# Editing a nanobody against a Lysobacter tautomerase family protein

The target is a tautomerase family protein from Lysobacter, and the sequence used may be a single domain of it.

Target sequence: MAILTIDMRSGRTNEQKRRFAAAILDAVNRATGEPRENVHLIIHENPGINLVENGQHLPEIAKPVHEQ

Starting binder, a 125-residue nanobody (VHH): QVQLVETGGGLVQAGGSLRLSCAASGRTDRILLMAWFRQAPGTEREFVALIFREGVRAYADSVKGRFVISRDNDKNMAYLQMNSLKSEDTAIYYCGADADDSEDDDEPPKYYPYWGQGTQVTVSS

Computed backbone of the complex, before any changes:
Amino acid sequence: MAILTIDMRSGRTNEQKRRFAAAILDAVNRATGEPRENVHLIIHENPGINLVENGQHLPEIAKPVHEQ
Amino acid sequence: QVQLVETGGGLVQAGGSLRLSCAASGRTDRILLMAWFRQAPGTEREFVALIFREGVRAYADSVKGRFVISRDNDKNMAYLQMNSLKSEDTAIYYCGADADDSEDDDEPPKYYPYWGQGTQVTVSS
């Protein structure tokens, strides 16, 4: 059993999160042969302001176009 | 086709730090994600960390809080900052990438894993 934590900025849609999780499961399976049911994923989200990389706070995720 | 070259391995005392680098070349615009895996003698290959082009990251629980993956898209580099190293972190570390191997942009993506030759990390007690 493997436990993986996914770190991302908040503001992505549920569909986007599902696609990231699927890509991770596929990559681990292709590289190691670990059965997908043995891999547990946890998504941790933070707004960009809570994250500092290379000395700078990250920008926030842009809002979807449908707000127009 | 993608080629990957790892650097930065070495010998370090427990509690120390190392930074691994992975340089990608070739059709790097096709890379979906870059990853680090590790393998110690007599064990199976183990996932360590991965990063998408968009900056989304994933970590194995065993390294979370100690290792940080990052990338520089302009230089086609991925980095693994390893802190608070323990003897169980001793392994050959492999850089990997999943990349679309189709012959042109009009074809459906065909993702293929690419690996470097590995770099040894040894943590002494």

The site combines a target strand, I3 to R9, with a helix face bearing F20, A23, I24, A27, V28, R30, A31 and T32. Target loop residues R12, E53 and L58 lie nearby. Numbering is sequential along each chain and follows no antibody scheme.

All structures and changes in binding described here are computed, not measured. Each candidate is compared with the parent sequence, the best design up to that point. Edits are always to the binder.

## 1. G55E

G55, in CDR2, only grazes target D7. The G55E variant's affinity is estimated to be far lower than that of the parent sequence, and the edit is dropped. E55 forms salt bridges with target R9 and R12, but binder F52 loses target I24 and binder E54 loses target F20. In this sequence, the new charge pairs seem to come at the expense of neighbouring packing.

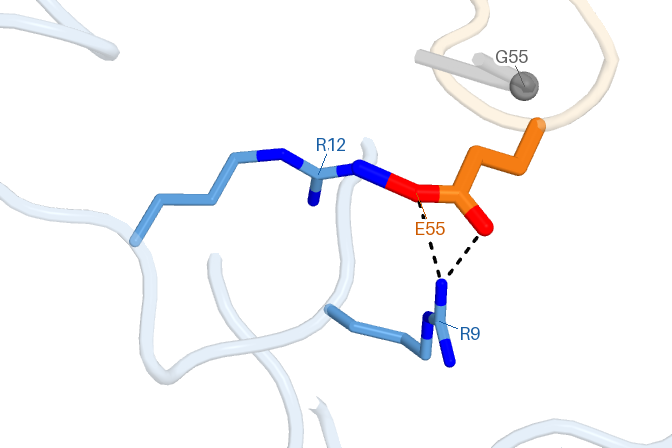
G55E with target R9 and R12, showing the old side chain in gray, the new one in orange and target residues in blue. In every panel, a dashed line is a polar contact in that particular model; the text follows the consensus of the predictions, so the two can differ.

## 2. D98N

D98, in CDR3, rests on target A27 and forms a salt bridge with R30. D98N can be regarded as neutral for predicted binding and is not kept. N98 only brushes target D26 and A27, while binder Y111 gains a backbone hydrogen bond to R30. That bond may offset the lost salt bridge.

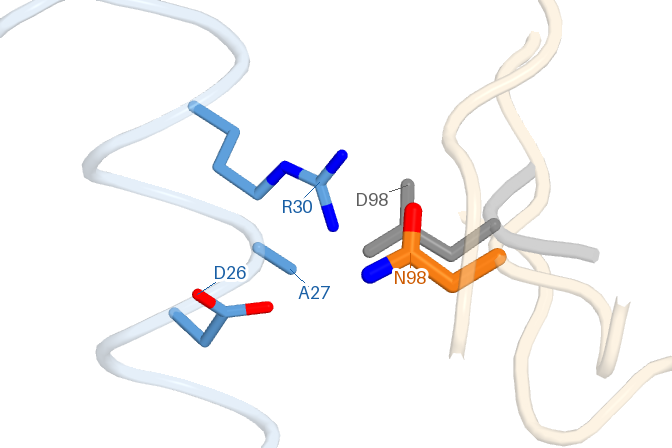
D98N with target D26, A27 and R30.

## 3. V56N and Y111F

V56, in CDR2, lies against target M8 and F20, while Y111, in CDR3, makes marginal contact with R30. Together the edits sharply weaken predicted binding, and both are discarded. The complex cannot be modelled reliably. A polar amide is a plausible misfit against methionine and phenylalanine, but removal of the tyrosine hydroxyl may also contribute.

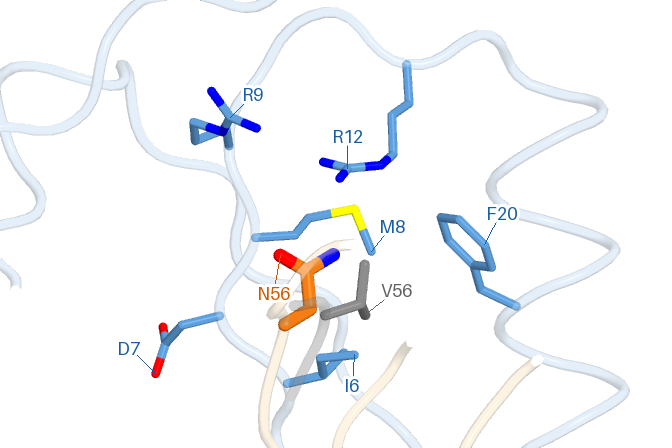
V56N with target I6, D7, M8, R9, R12 and F20.

## 4. G55Y

This edit places an aromatic ring at G55, which scarcely reaches target D7. Predicted binding is essentially unaffected, so glycine stays. Y55 makes the same slight contact with D7, suggesting that the ring is accommodated without finding a surface to cover.

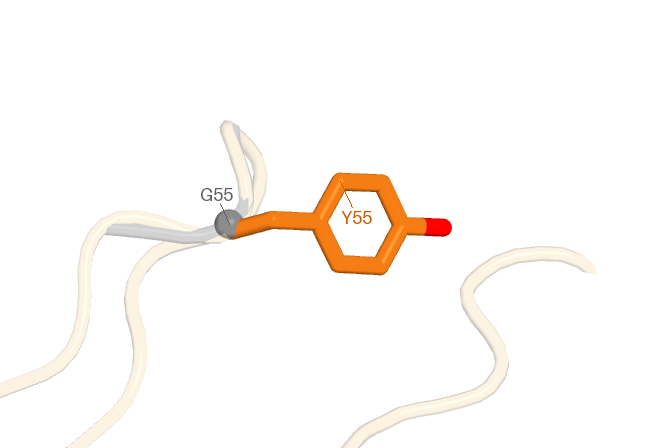
G55Y, with no target residue close enough to be drawn.

## 5. P113M

P113, in CDR3, sits against target R30. The P113M variant's affinity is estimated to be higher, and it becomes the parent sequence. M113 contacts target A27 and A31 instead. A longer, flexible nonpolar side chain probably suits the shallow patch that these small alanines leave on the helix.

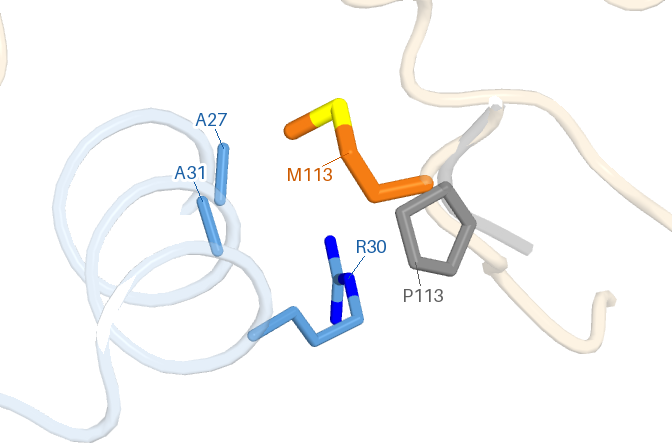
P113M with target A27, R30 and A31.

## 6. E54T and M113F

E54, in CDR2, packs against target F20, and M113 covers A27 and A31. The pair amounts to a predicted upgrade to binding, and both edits are carried forward. T54 only skims target R12 and F20, F113 lies on R30 and A31, and binder F47 loses contact with target V28. The phenyl ring may fit the helix well, or removing a charge beside F20 may help. The two contributions cannot be separated.

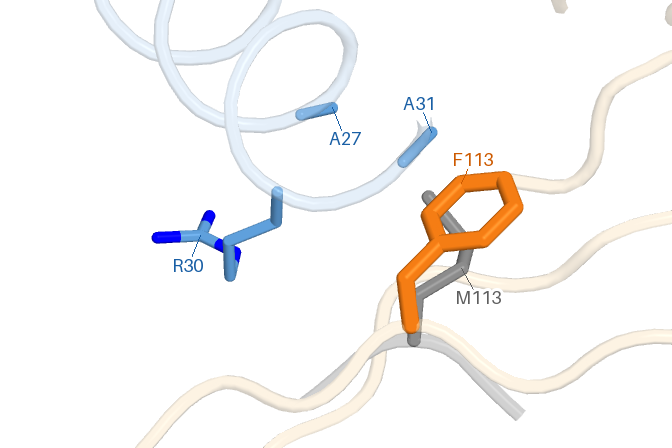
M113F with target A27, R30 and A31.

## 7. Y59K

Y59, in CDR2, makes a backbone-to-backbone hydrogen bond with target T5. Y59K leaves predicted binding about as it is and is not adopted. K59 keeps that bond and adds a salt bridge with target D7, while binder K64 stops packing against T5. The gain and loss may cancel, with the main chain supplying the contact that matters.

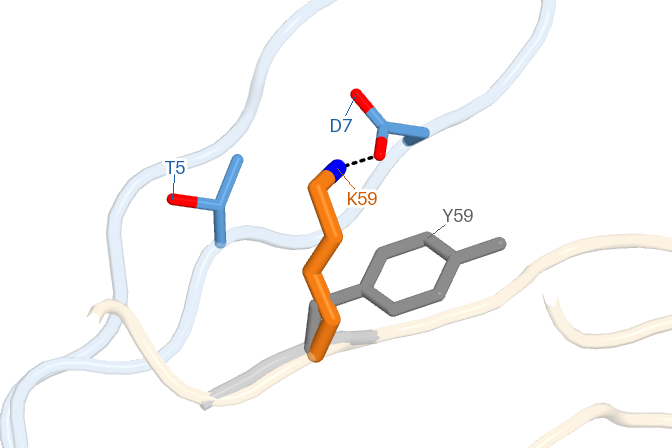
Y59K with target T5 and D7.

## 8. D98L

Here leucine replaces D98, which contacts target A27 and pairs with R30. Predicted binding is greatly diminished, and aspartate is retained. No dependable pose is obtained. Since asparagine is tolerated, loss of charge alone is an unlikely explanation. The position may instead need a compact, polar side chain.

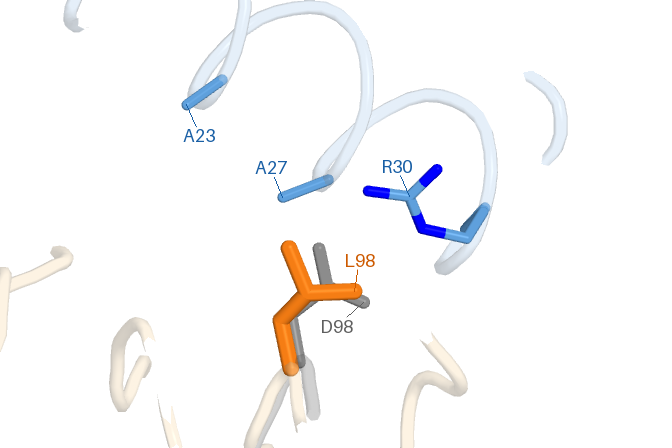
D98L laid onto the parent sequence's pose, with target A23, A27 and R30.

## 9. R57M

R57, in CDR2, bonds through its backbone to that of target D7 and forms a salt bridge with target E53. The R57M variant's affinity is estimated to be lower than that of the parent sequence, so arginine stays. M57 preserves the backbone bond but cannot pair with E53. The missing salt bridge is the likely cost.

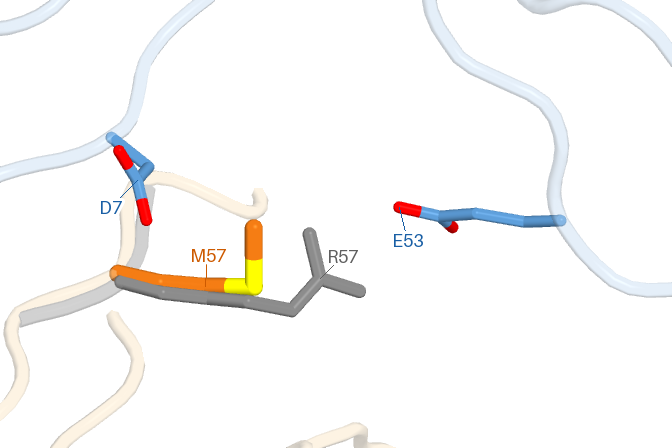
R57M with target D7 and E53.

## 10. L50M and A58F

In CDR2, L50 rests on target I24 and A58 on target I6. The combination is a major downgrade to predicted binding and is rejected. No reliable binding arrangement emerges. A phenyl ring in place of a methyl group could crowd the target strand, although the change from branched leucine to methionine could also be responsible.

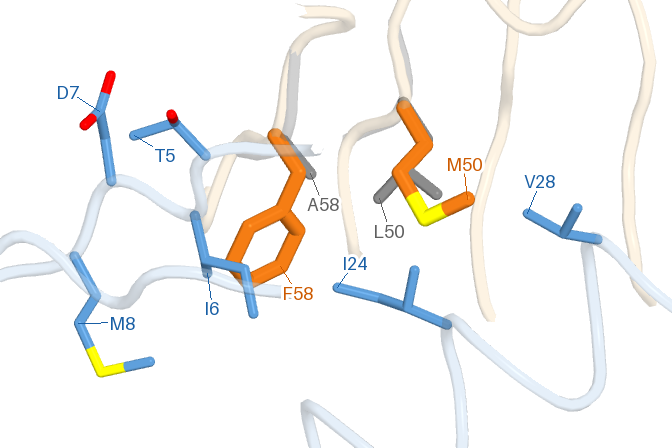
A58F and L50M laid onto the parent sequence's pose, with target T5, I6, D7, M8, I24 and V28.

## 11. F113Y

F113 lies across target R30 and A31, and this edit adds a hydroxyl to its ring. F113Y greatly weakens predicted binding, and phenylalanine is kept. Y113 contacts A27 and A31 instead, and binder D98 loses its packing against A27. The hydroxyl may force the ring into a less suitable position. Methionine touches the same two alanines, however, so the contacts alone do not explain the size of the drop.

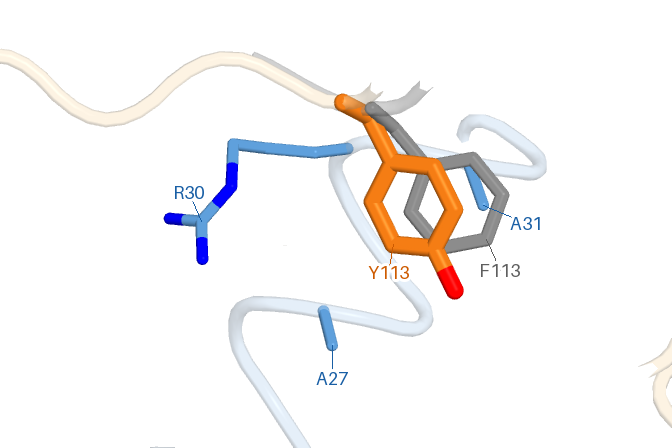
F113Y with target A27, R30 and A31.

## 12. L50V and V56P

L50 contacts target I24, while V56 contacts M8 and F20. Modelled binding is severely diminished by the two edits, and neither is retained. V50 still reaches I24, and P56 touches M8, F20 and now R12, so the contacts offer no clear explanation. Proline may strain the backbone just before the stretch that pairs with the target strand, or the shorter valine may pack more loosely.

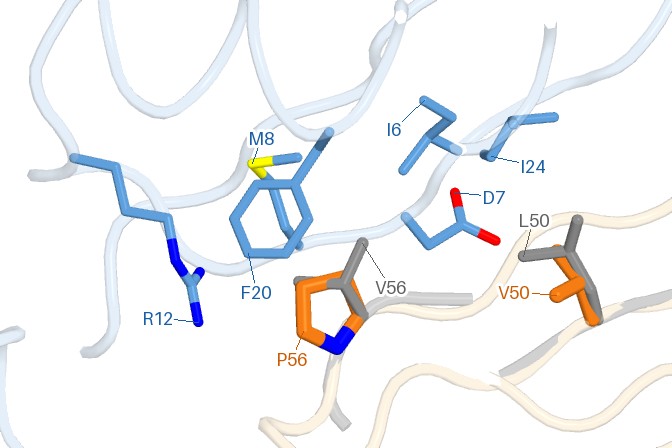
V56P and L50V with target I6, D7, M8, R12, F20 and I24.

## 13. F52M and D98E

F52, in CDR2, spans target F20, A23 and I24, and D98 contacts A27 and R30. This candidate's affinity is estimated to be far below that of the parent sequence, and it is set aside. M52 keeps F20 and I24 but loses A23. E98 retains the A27 contact and the salt bridge while also packing against R30, and binder T54 gains contact with target F20. Thinner coverage of the helix at position 52 is a plausible cause, though the longer acid at 98 cannot be excluded.

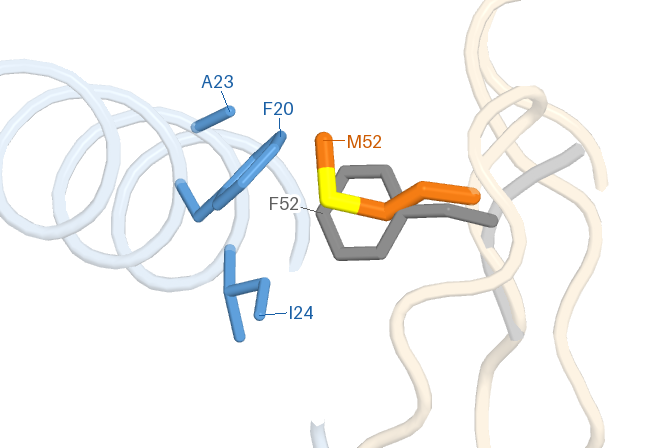
F52M with target F20, A23 and I24.

## 14. L50Y

L50, which sits against target I24, is this time edited alone. L50Y represents a large downgrade to predicted binding, and leucine remains. The variant has no trustworthy pose. A bulky ring with a polar tip probably fits poorly in the nonpolar space beside I24.

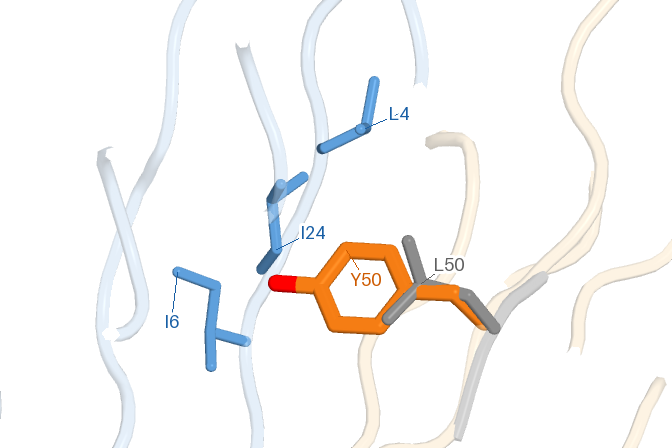
L50Y laid onto the parent sequence's pose, with target L4, I6 and I24.

## 15. G55E

G55 still only grazes target D7, and the parent sequence now carries T54 and F113. G55E strengthens predicted binding and is carried forward. E55 forms salt bridges with target R9 and R12, hydrogen-bonds to the R9 backbone and packs against R9 and L58. Binder F52 keeps its contact with target I24.

The same edit fares far worse in candidate 1, where position 54 is also glutamate. Removing that adjacent negative charge may let E55 settle between the arginines without disturbing the loop. This is an inference, since position 113 also differs between the two candidates.

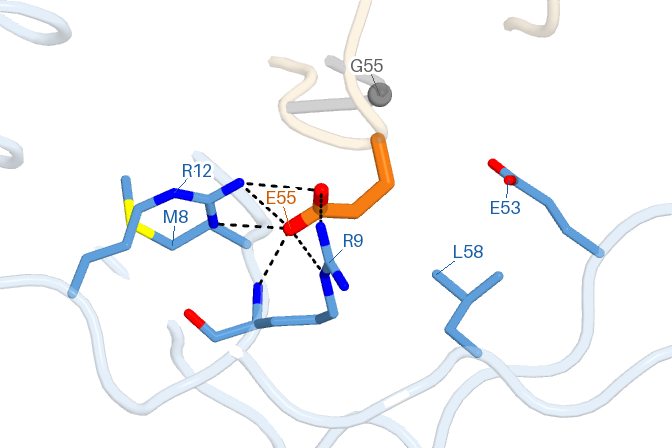
G55E with target M8, R9, R12, E53 and L58.

## 16. F52N

Here a small amide replaces F52, whose ring covers target F20, A23 and I24. Predicted binding is strongly diminished, and the edit is discarded. N52 makes only faint contact with F20, and the pose shifts. Binder E55 also loses its hydrogen bond, packing and salt bridge with target R9. The ring therefore appears both to cover a hydrophobic patch and to position the rest of CDR2.

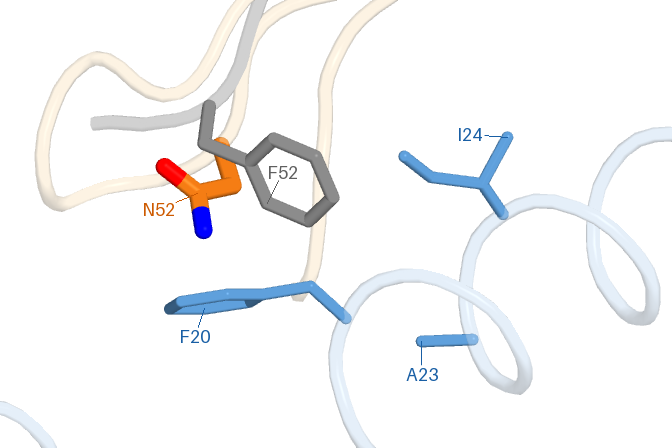
F52N with target F20, A23 and I24.

## 17. Y59L

Y59 is joined to target T5 by a hydrogen bond between their backbones. The Y59L variant's affinity is estimated to be close to that of the parent sequence, so tyrosine stays. L59 preserves the bond, while binder K64 trades a salt bridge with target D7 for a hydrogen bond to T5. As with lysine, the side chain at 59 seems to matter little.

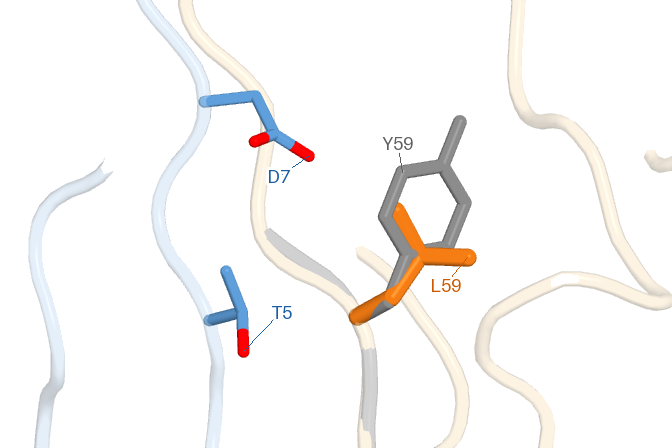
Y59L with target T5 and D7.

## The best design and what the target favors

The best design is candidate 15, which differs from the start by E54T, G55E and P113F. It is predicted to bind far better than the starting nanobody, and its interface is modelled with confidence.

Final sequence: QVQLVETGGGLVQAGGSLRLSCAASGRTDRILLMAWFRQAPGTEREFVALIFRTEVRAYADSVKGRFVISRDNDKNMAYLQMNSLKSEDTAIYYCGADADDSEDDDEPPKYYFYWGQGTQVTVSS

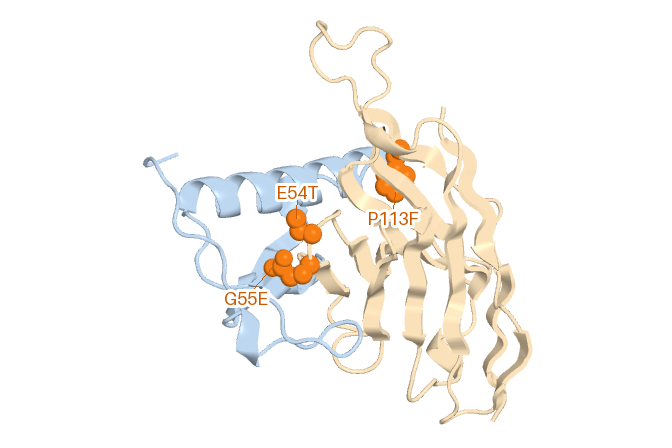
The whole final complex, with the target in pale blue, the binder in pale orange and side chains that differ from the start as orange spheres.

The predictions favor a binder that pairs with the target strand while covering the helix with nonpolar side chains. Binder R57, Y59 and D61 make backbone bonds to target D7, T5 and I3, and position 59 accepts tyrosine, lysine or leucine. Against the helix, the preferred residues are phenylalanine at 52 over target F20, A23 and I24, leucine at 50 against I24, and phenylalanine at 113 over R30 and A31. Binder V56 and A58 are best left in place, although both were changed only in paired edits. Binder L33, F37, F47 and W115 add packing but are untested.

Charge is favored where it meets a complementary partner: arginine at 57 for target E53, and glutamate at 55 for target R9 and R12, the latter only in the background containing T54 and F113. Position 98, beside target R30, suits a compact polar residue, either aspartate or asparagine.

The predictions argue against tyrosine at 50 or 113, asparagine at 52, leucine at 98 and methionine at 57, and probably against adjacent glutamates at 54 and 55. A new salt bridge appears worthwhile only when the surrounding packing survives.